Designing a nanobody against a putative glutathione S-transferase

The target is a putative glutathione S-transferase from Leptospiraceae, possibly a single domain of it.

Target sequence: MIRLYQYDSCPYCYRVRQSISALGLVEGKDYELVEARNGTAGREEVIRLGGISQVPFLVDGGVKMYESLDIIDYLEKKFS

Starting nanobody, numbered sequentially along the chain: QVQLQESGGGLVQAGGSLRLSCVASGRISDDDIMVWFRQAPGKERKFVAAIIGSVTFYAESVKGRFTISRDNAKNTVHLQMNSLKPEDTAVYYCHSLGRSPRDSYWGKGTQVTVSS

Co-folded model of the target and the binder:
């Protein structure tokens, strides 16, 4: 299960969510969204797992990455 | 290669308005994130507003006062700034981020100064 740490009003997060939709990925099956606005438990997980307070942040098993463009590239390679 | 050029900055009284423009010299896709950032003296560059296609995003500090818009026919993004406050004083930068690592571009900035 892929986890995407993000929040709704983040434009870089929005770009990743649009890529997810274009790939036909299904929430609850292929991925889950984790609320990670500043001050949330999700943001603290981002810092713990990746070391930097930045979203969007992707976790897929042992794979962890920041940067919306890198995340989109990863998803496109995995699912297409 | 895209070049971004900001304009519309200047000196304005608190409570006043300015309209910033960012003109791109190359093609900008609807997929591109067009962003305004600002940087006050001695501080880091901070997010102000963004637009992707027709969807808009704002920093909490400017929500309700600033409006970002896009004119695709002119490859231009605007930032309408209303109810300006002295704390809005900064150099405002236009940024575009496309779908390729090579498609990240910054303008040179335009100064906005809000006097009390």
């Amino acid at each position: 299960m892929i986890r995407l740490y993000q929040y709704d009003s983040c434009p870089y997060c929005y770009r990743v969510r649009q890529s997810i939709s274009a790939l036909g990925l299904v929430e609850g099956k292929d991925y889950e969204l984790v609320e990670a606005r500043n001050g949330t438990a999700g943001r603290e997980e981002v810092i713990r797992l990746g070391g930097i307070s930045q979203v969007p942040f992707l976790v897929d098993g042992g794979v962890k990455m920041y940067e919306s463009l890198d995340i989109i590239d990863y998803l496109e390679k995995k699912f297409s | 290669q895209v070049q971004l050029q900001e304009s519309g900055g200047g000196l304005v009284q608190a409570g006043g308005s300015l309209r910033l423009s960012c003109v791109a010299s190359g093609r900008i896709s609807d997929d591109d994130i067009m962003v305004w950032f600002r940087q006050a003296p001695g501080k880091e560059r901070k997010f102000v507003a963004a637009i992707i296609g027709s969807v808009t995003f704002y920093a909490e500090s400017v929500k309700g006062r600033f409006t970002i818009s896009r004119d695709n026919a002119k490859n231009t993004v605007h930032l309408q700034m209303n109810s300006l406050k002295p704390e809005d004083t900064a150099v405002y930068y236009c940024h575009s981020l496309g779908r390729s690592p090579r498609d990240s571009y910054w303008g040179k900035g335009t100064q906005v100064t809000v006097s009390s």

All structures and binding outcomes here are computed predictions, not measurements.

Problem: Is the nanobody candidate with V35I, V55L and H95F an upgrade?

Solution: No, it is a predicted downgrade. In the parent sequence, Val35 in CDR1 and His95 in CDR3 graze target Tyr12, while Val55 in CDR2 rests against target Tyr14. The bulkier replacements may crowd these rings, but the candidate cannot be placed reliably and no single change can be blamed.

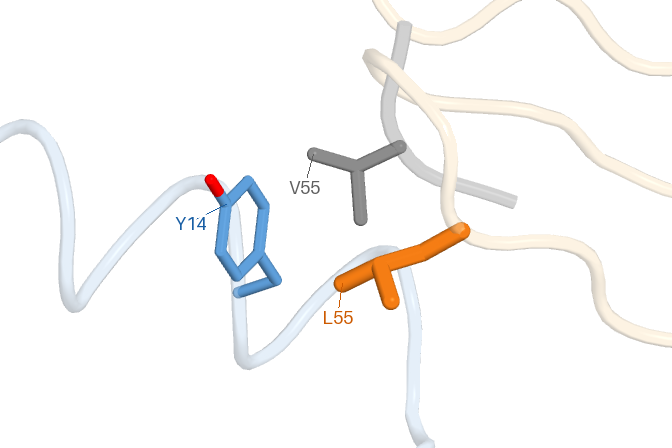
V55L beside target Tyr14, with the old side chain gray, the new one orange and target residues blue. Throughout, dashed lines are the polar contacts of just the one model drawn; only those that persist from model to model count as bonds in the text.

Problem: Does binding survive R99Y intact?

Solution: Yes, predicted binding stays about the same. Arg99 in CDR3 only brushes target Leu69, whereas tyrosine lies against target Arg15. The new contact brings no clear benefit, so the starting design remains the parent sequence.

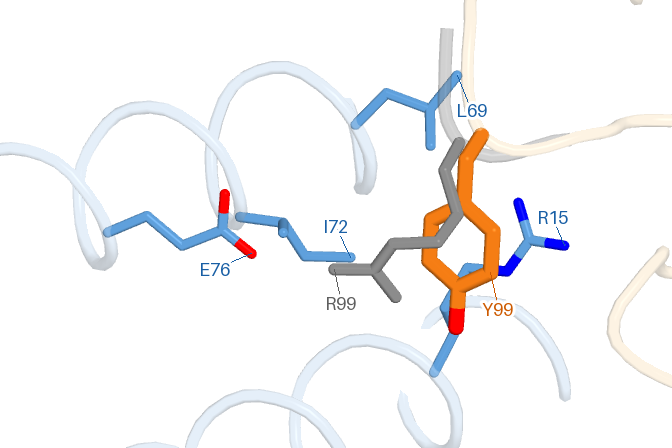
R99Y with target Arg15, Leu69, Ile72 and Glu76.

Problem: Does G98S leave binding unchanged?

Solution: No, predicted binding goes up. Gly98 in CDR3 makes a backbone hydrogen bond to target Arg15; serine gives this up and just skims target Leu69. The gains appear nearby: the binder's Arg99 and Arg102 settle against Leu69, and Arg99 forms a salt bridge with target Asp73. Serine is less flexible than glycine and may favor a loop shape that presents these arginines well. G98S is carried forward.

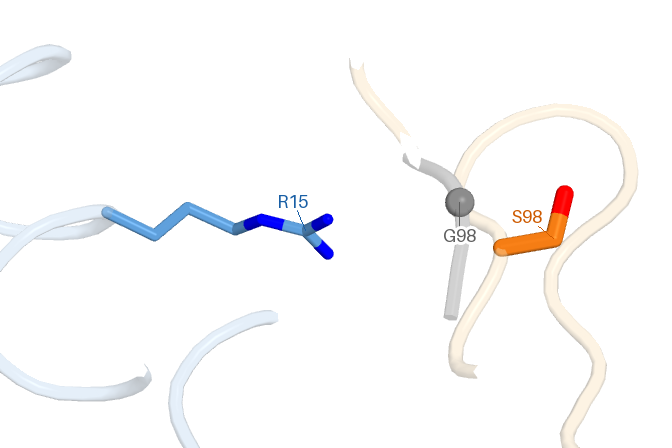
G98S with target Arg15.

Problem: What's the binding verdict on R102Y?

Solution: Unfavorable, with weaker binding predicted. Arg102 in CDR3 lies along target Leu69 and Asp70 and forms salt bridges with target Asp70 and Asp73. Tyrosine has no positive charge to offer this acidic patch, which may explain why the candidate finds no dependable position. Arg102 stays.

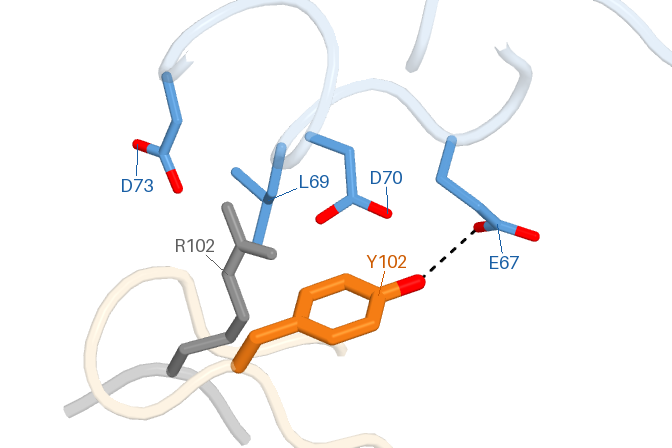
R102Y with target Glu67, Leu69, Asp70 and Asp73.

Problem: Is the combination of D32A, F57M and R102Y an upgrade?

Solution: No, it is a large predicted downgrade, with an uncertain binding geometry. Asp32 in CDR1 has only a glancing contact with target Arg15, but Phe57 in CDR2 covers target Ser9, Cys10, Pro11 and Tyr14. R102Y is already unfavorable alone. Losing the Phe57 ring may add to the cost, though this candidate cannot separate that from D32A.

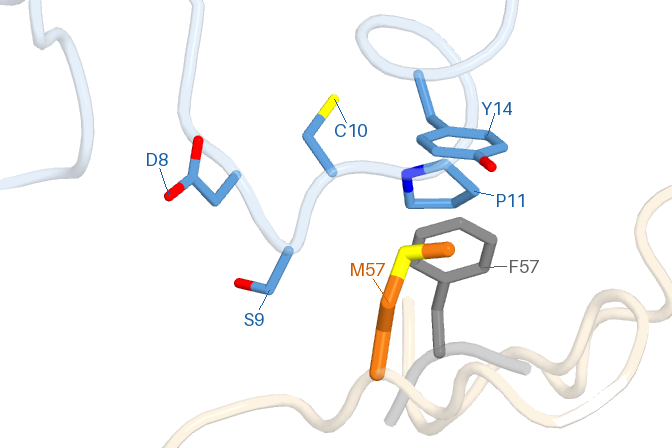
F57M with target Asp8, Ser9, Cys10, Pro11 and Tyr14.

Problem: Does binding survive D31N, F57Y and R99Y intact?

Solution: No, it is predicted to weaken sharply, and no trustworthy arrangement emerges. Asp31 in CDR1 hydrogen-bonds to target Arg15 through its backbone, and asparagine removes a negative charge near that arginine. F57Y adds a hydroxyl to the ring beside target Pro11 and Tyr14. R99Y removes salt bridges to target Asp73 and Glu76. Any of these could contribute, and none is kept.

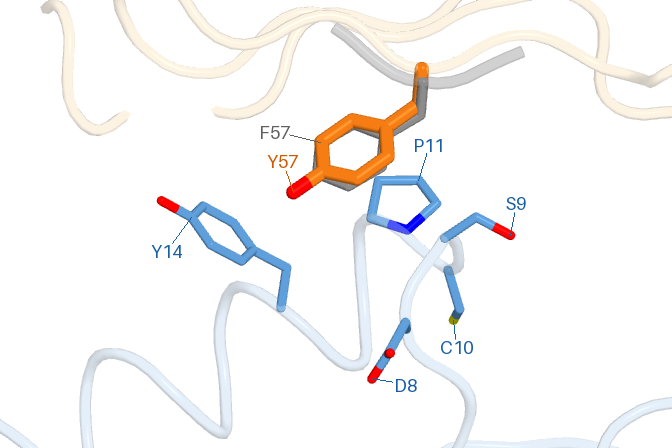
F57Y with target Asp8, Ser9, Cys10, Pro11 and Tyr14.

Problem: Does V55Q leave binding unchanged?

Solution: No, predicted binding falls steeply. Val55 offers a compact, nonpolar surface to the ring of target Tyr14. Glutamine is longer and polar, and with it the nanobody cannot be positioned with confidence. This spot seems to prefer a small hydrophobic side chain, so valine stays.

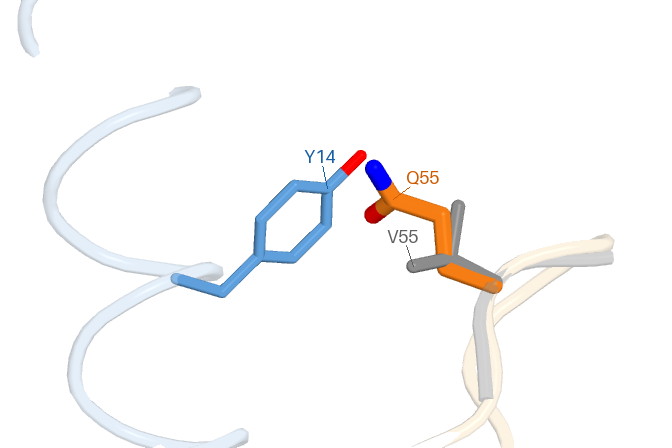
V55Q, laid onto the parent's pose, with target Tyr14.

Problem: What's the binding verdict on R99D?

Solution: Unfavorable: the model expects weaker binding and gives no reliable complex. Arg99 reaches across target Leu69 and Ile72 and pairs with target Asp73 and Glu76. Aspartate is probably too short to cover the hydrophobic pair, and its negative charge may be repelled by the acidic one.

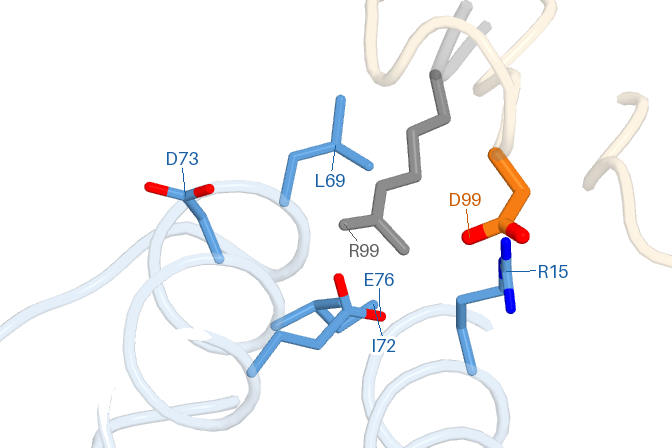
R99D with target Arg15, Leu69, Ile72, Asp73 and Glu76.

Problem: Is the combination of A50R, R99Y and R102S an upgrade?

Solution: No, it is a major predicted downgrade, and its placement is unresolved. Ala50 in CDR2 sits against target Pro11, a nonpolar neighbor that may not welcome a long, charged arginine. The other changes remove both binder arginines facing target Asp70, Asp73 and Glu76. Their separate effects are unknown, and the parent sequence stands.

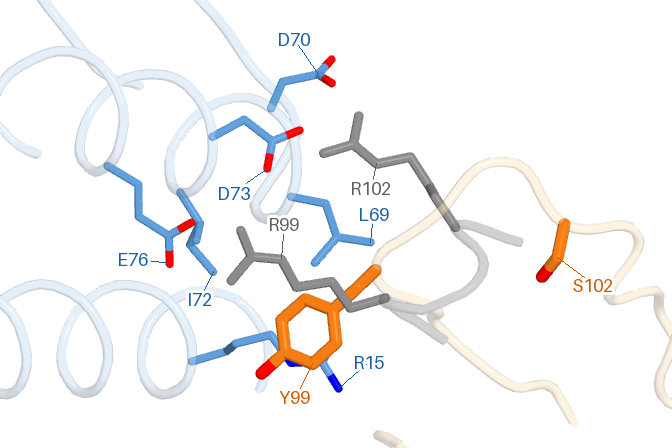
R99Y and R102S, laid onto the parent's pose, with target Arg15, Leu69, Asp70, Ile72, Asp73 and Glu76.

Problem: Does binding survive F57V intact?

Solution: No, predicted binding weakens greatly, leaving no convincing bound structure. Valine is still hydrophobic, but it is probably too small to span the target surface from Ser9 to Tyr14 as the binder's Phe57 does.

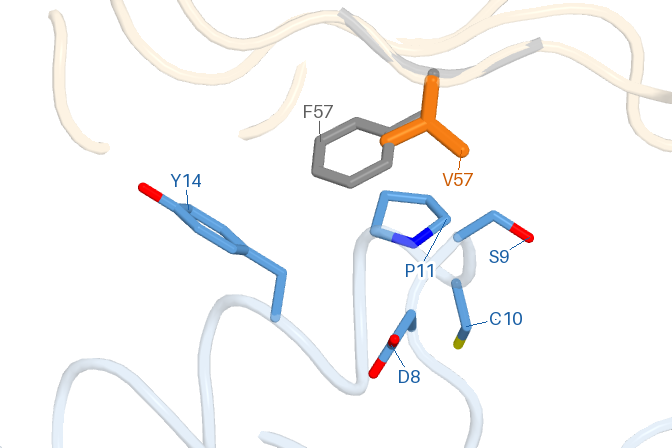
F57V, laid onto the parent's pose, with target Asp8, Ser9, Cys10, Pro11 and Tyr14.

Problem: Does L97I leave binding unchanged?

Solution: No, predicted binding goes down. Leu97 in CDR3 contacts target Tyr12 and Leu69, and its backbone hydrogen-bonds to target Arg15. Isoleucine keeps Tyr12 and the hydrogen bond but loses Leu69. The binder's Arg99 also loses Leu69 and its salt bridge to target Asp73. In this version of the loop, branching nearer the backbone seems to disturb the neighbors, and the change is dropped.

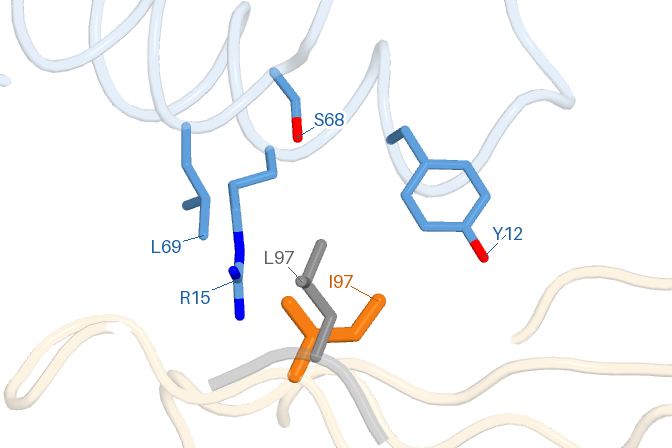
L97I with target Tyr12, Arg15, Ser68 and Leu69.

Problem: What's the binding verdict on R102L?

Solution: Unfavorable, as predicted binding weakens. Leucine touches target Leu69 and Asp73 but cannot make arginine's salt bridges to target Asp70 and Asp73. The binder's Arg99 again loses its hold on Leu69 and Asp73. Together with R102Y, this suggests that position 102 needs charge as well as bulk.

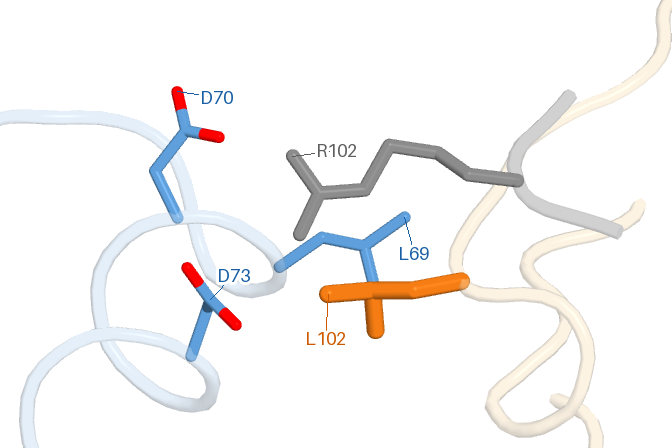
R102L with target Leu69, Asp70 and Asp73.

Problem: Is F57M on its own an upgrade?

Solution: No, it is a severe predicted downgrade, without a credible docked position. This change alone is therefore enough to cause a large loss. Methionine is sizable and hydrophobic but flexible. As valine also fares badly, target Pro11, Tyr14 and the adjoining loop appear to favor a broad, flat ring.

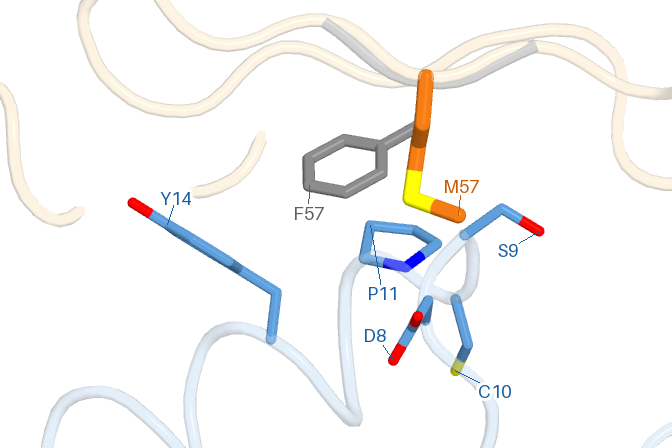
F57M, laid onto the parent's pose, with target Asp8, Ser9, Cys10, Pro11 and Tyr14.

Problem: Does binding survive R99Y intact in the parent sequence carrying Ser98?

Solution: Yes, and it is predicted to improve. Tyrosine gives up the salt bridges to target Asp73 and Glu76 but keeps contact with target Leu69 and Ile72. It also reaches target Arg15 and hydrogen-bonds to target Ser68. The broader fit apparently outweighs both the missing charge and the loss of the backbone bond between binder Leu97 and Arg15. The same change is neutral beside Gly98, so its value seems to depend on the surrounding loop. R99Y is carried forward.

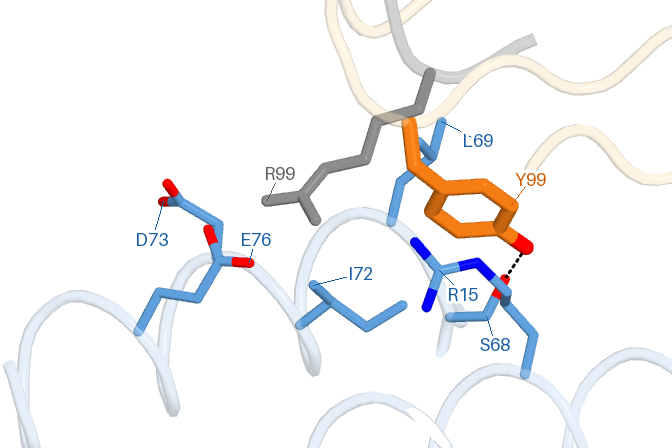
R99Y with target Arg15, Ser68, Leu69, Ile72, Asp73 and Glu76.

Problem: Do L97I, S98F and P101K together leave binding unchanged?

Solution: No, predicted binding rises. All three lie in CDR3. Leu97 now contacts only target Leu69, while isoleucine also reaches target Tyr12. Phe98 loses serine's faint touch on Leu69, and neither proline nor lysine at 101 engages the target steadily. The binder's Arg102 leaves Leu69 and approaches the like charge of target Lys77. These mixed contacts do not fully explain the gain, and no change earns sole credit. All three join the parent sequence, including L97I, which is unfavorable alone in the earlier loop.

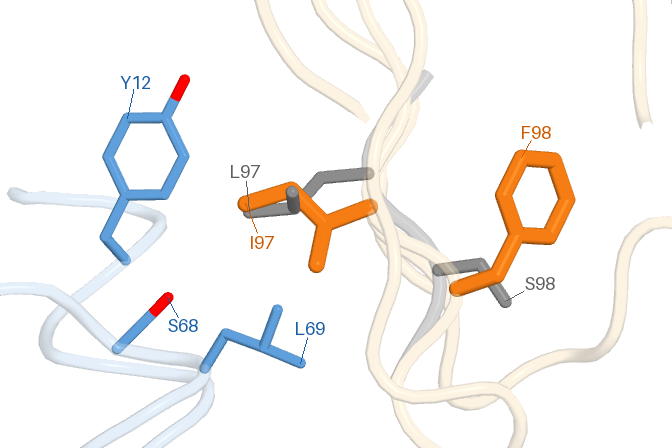
L97I and S98F with target Tyr12, Ser68 and Leu69.

Problem: What's the binding verdict on D32V, A50F and F98S?

Solution: Favorable, with stronger binding predicted. Ala50 meets only target Pro11, whereas phenylalanine spreads over target Ser9, Cys10, Pro11 and Tyr14. Restored Ser98 makes a backbone hydrogen bond to target Arg15 that Phe98 lacks, and position 32 has no lasting target contact either way.

The nanobody also shifts on the target. Its Asp31 backbone bond moves from target Arg15 to Gln18, while its Ile33 and Val35 leave target Tyr12 and gain Tyr14 and Pro11, respectively. The added ring is a plausible contributor, but the changes are not tested separately. All three are kept.

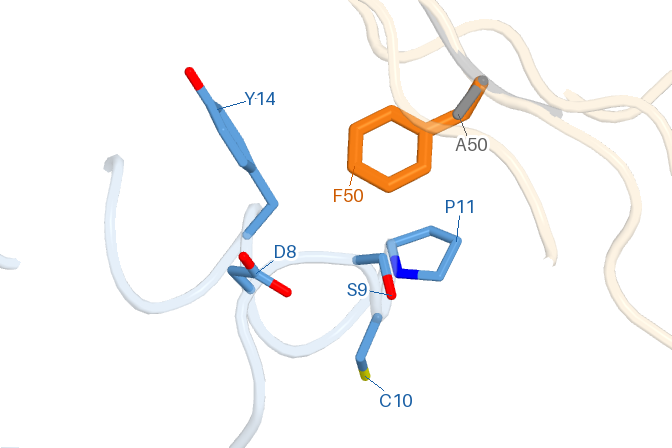
A50F, with the old binder laid onto the new pose, beside target Asp8, Ser9, Cys10, Pro11 and Tyr14.

This last candidate is the best overall, with a confidently modelled interface and far better predicted binding than the start. It carries D32V, A50F, L97I, G98S, R99Y and P101K.

Final nanobody sequence: QVQLQESGGGLVQAGGSLRLSCVASGRISDDVIMVWFRQAPGKERKFVAFIIGSVTFYAESVKGRFTISRDNAKNTVHLQMNSLKPEDTAVYYCHSISYSKRDSYWGKGTQVTVSS

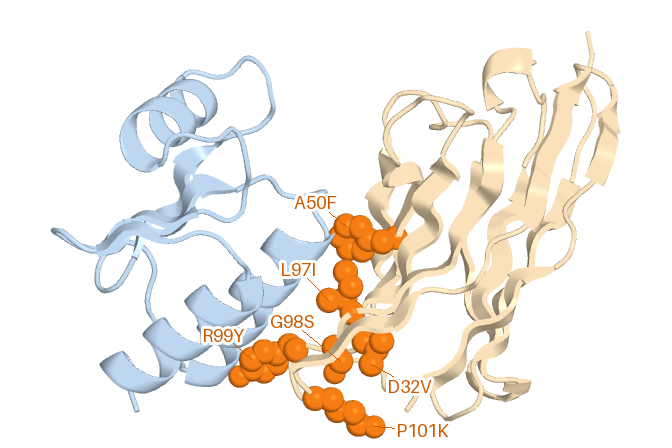
The final complex, with the target pale blue, the binder pale orange and side chains that differ from the start as orange spheres.

The predictions favor aromatic and hydrophobic cover around target Pro11 and Tyr14 and the loop from Asp8 to Cys10. The binder's Phe50 and Phe57 supply broad rings there, supported by Ile33, Val35, Ile52 and framework Phe47. Binder Ile97 lies against target Pro11, Tyr12 and Arg15, and binder His95 hydrogen-bonds to Tyr12. Backbone hydrogen bonds link the binder's Ser98 and Asp103 to target Arg15, and its Asp31 to target Gln18.

Along the neighboring helical surface, the predictions favor serine over glycine at binder position 98, tyrosine at 99 and a positive side chain at 102. In the final model, Tyr99 covers target Gln18, Ser19, Ala22 and Ile72 and hydrogen-bonds to target Glu76, while Arg102 leans on target Leu69 and forms a salt bridge with Glu76. They argue against losing the ring at binder position 57, a long polar residue at 55, an acid at 99 and an uncharged residue at 102. CDR3 changes are best judged in context, since the same change can fare differently once its neighbors change.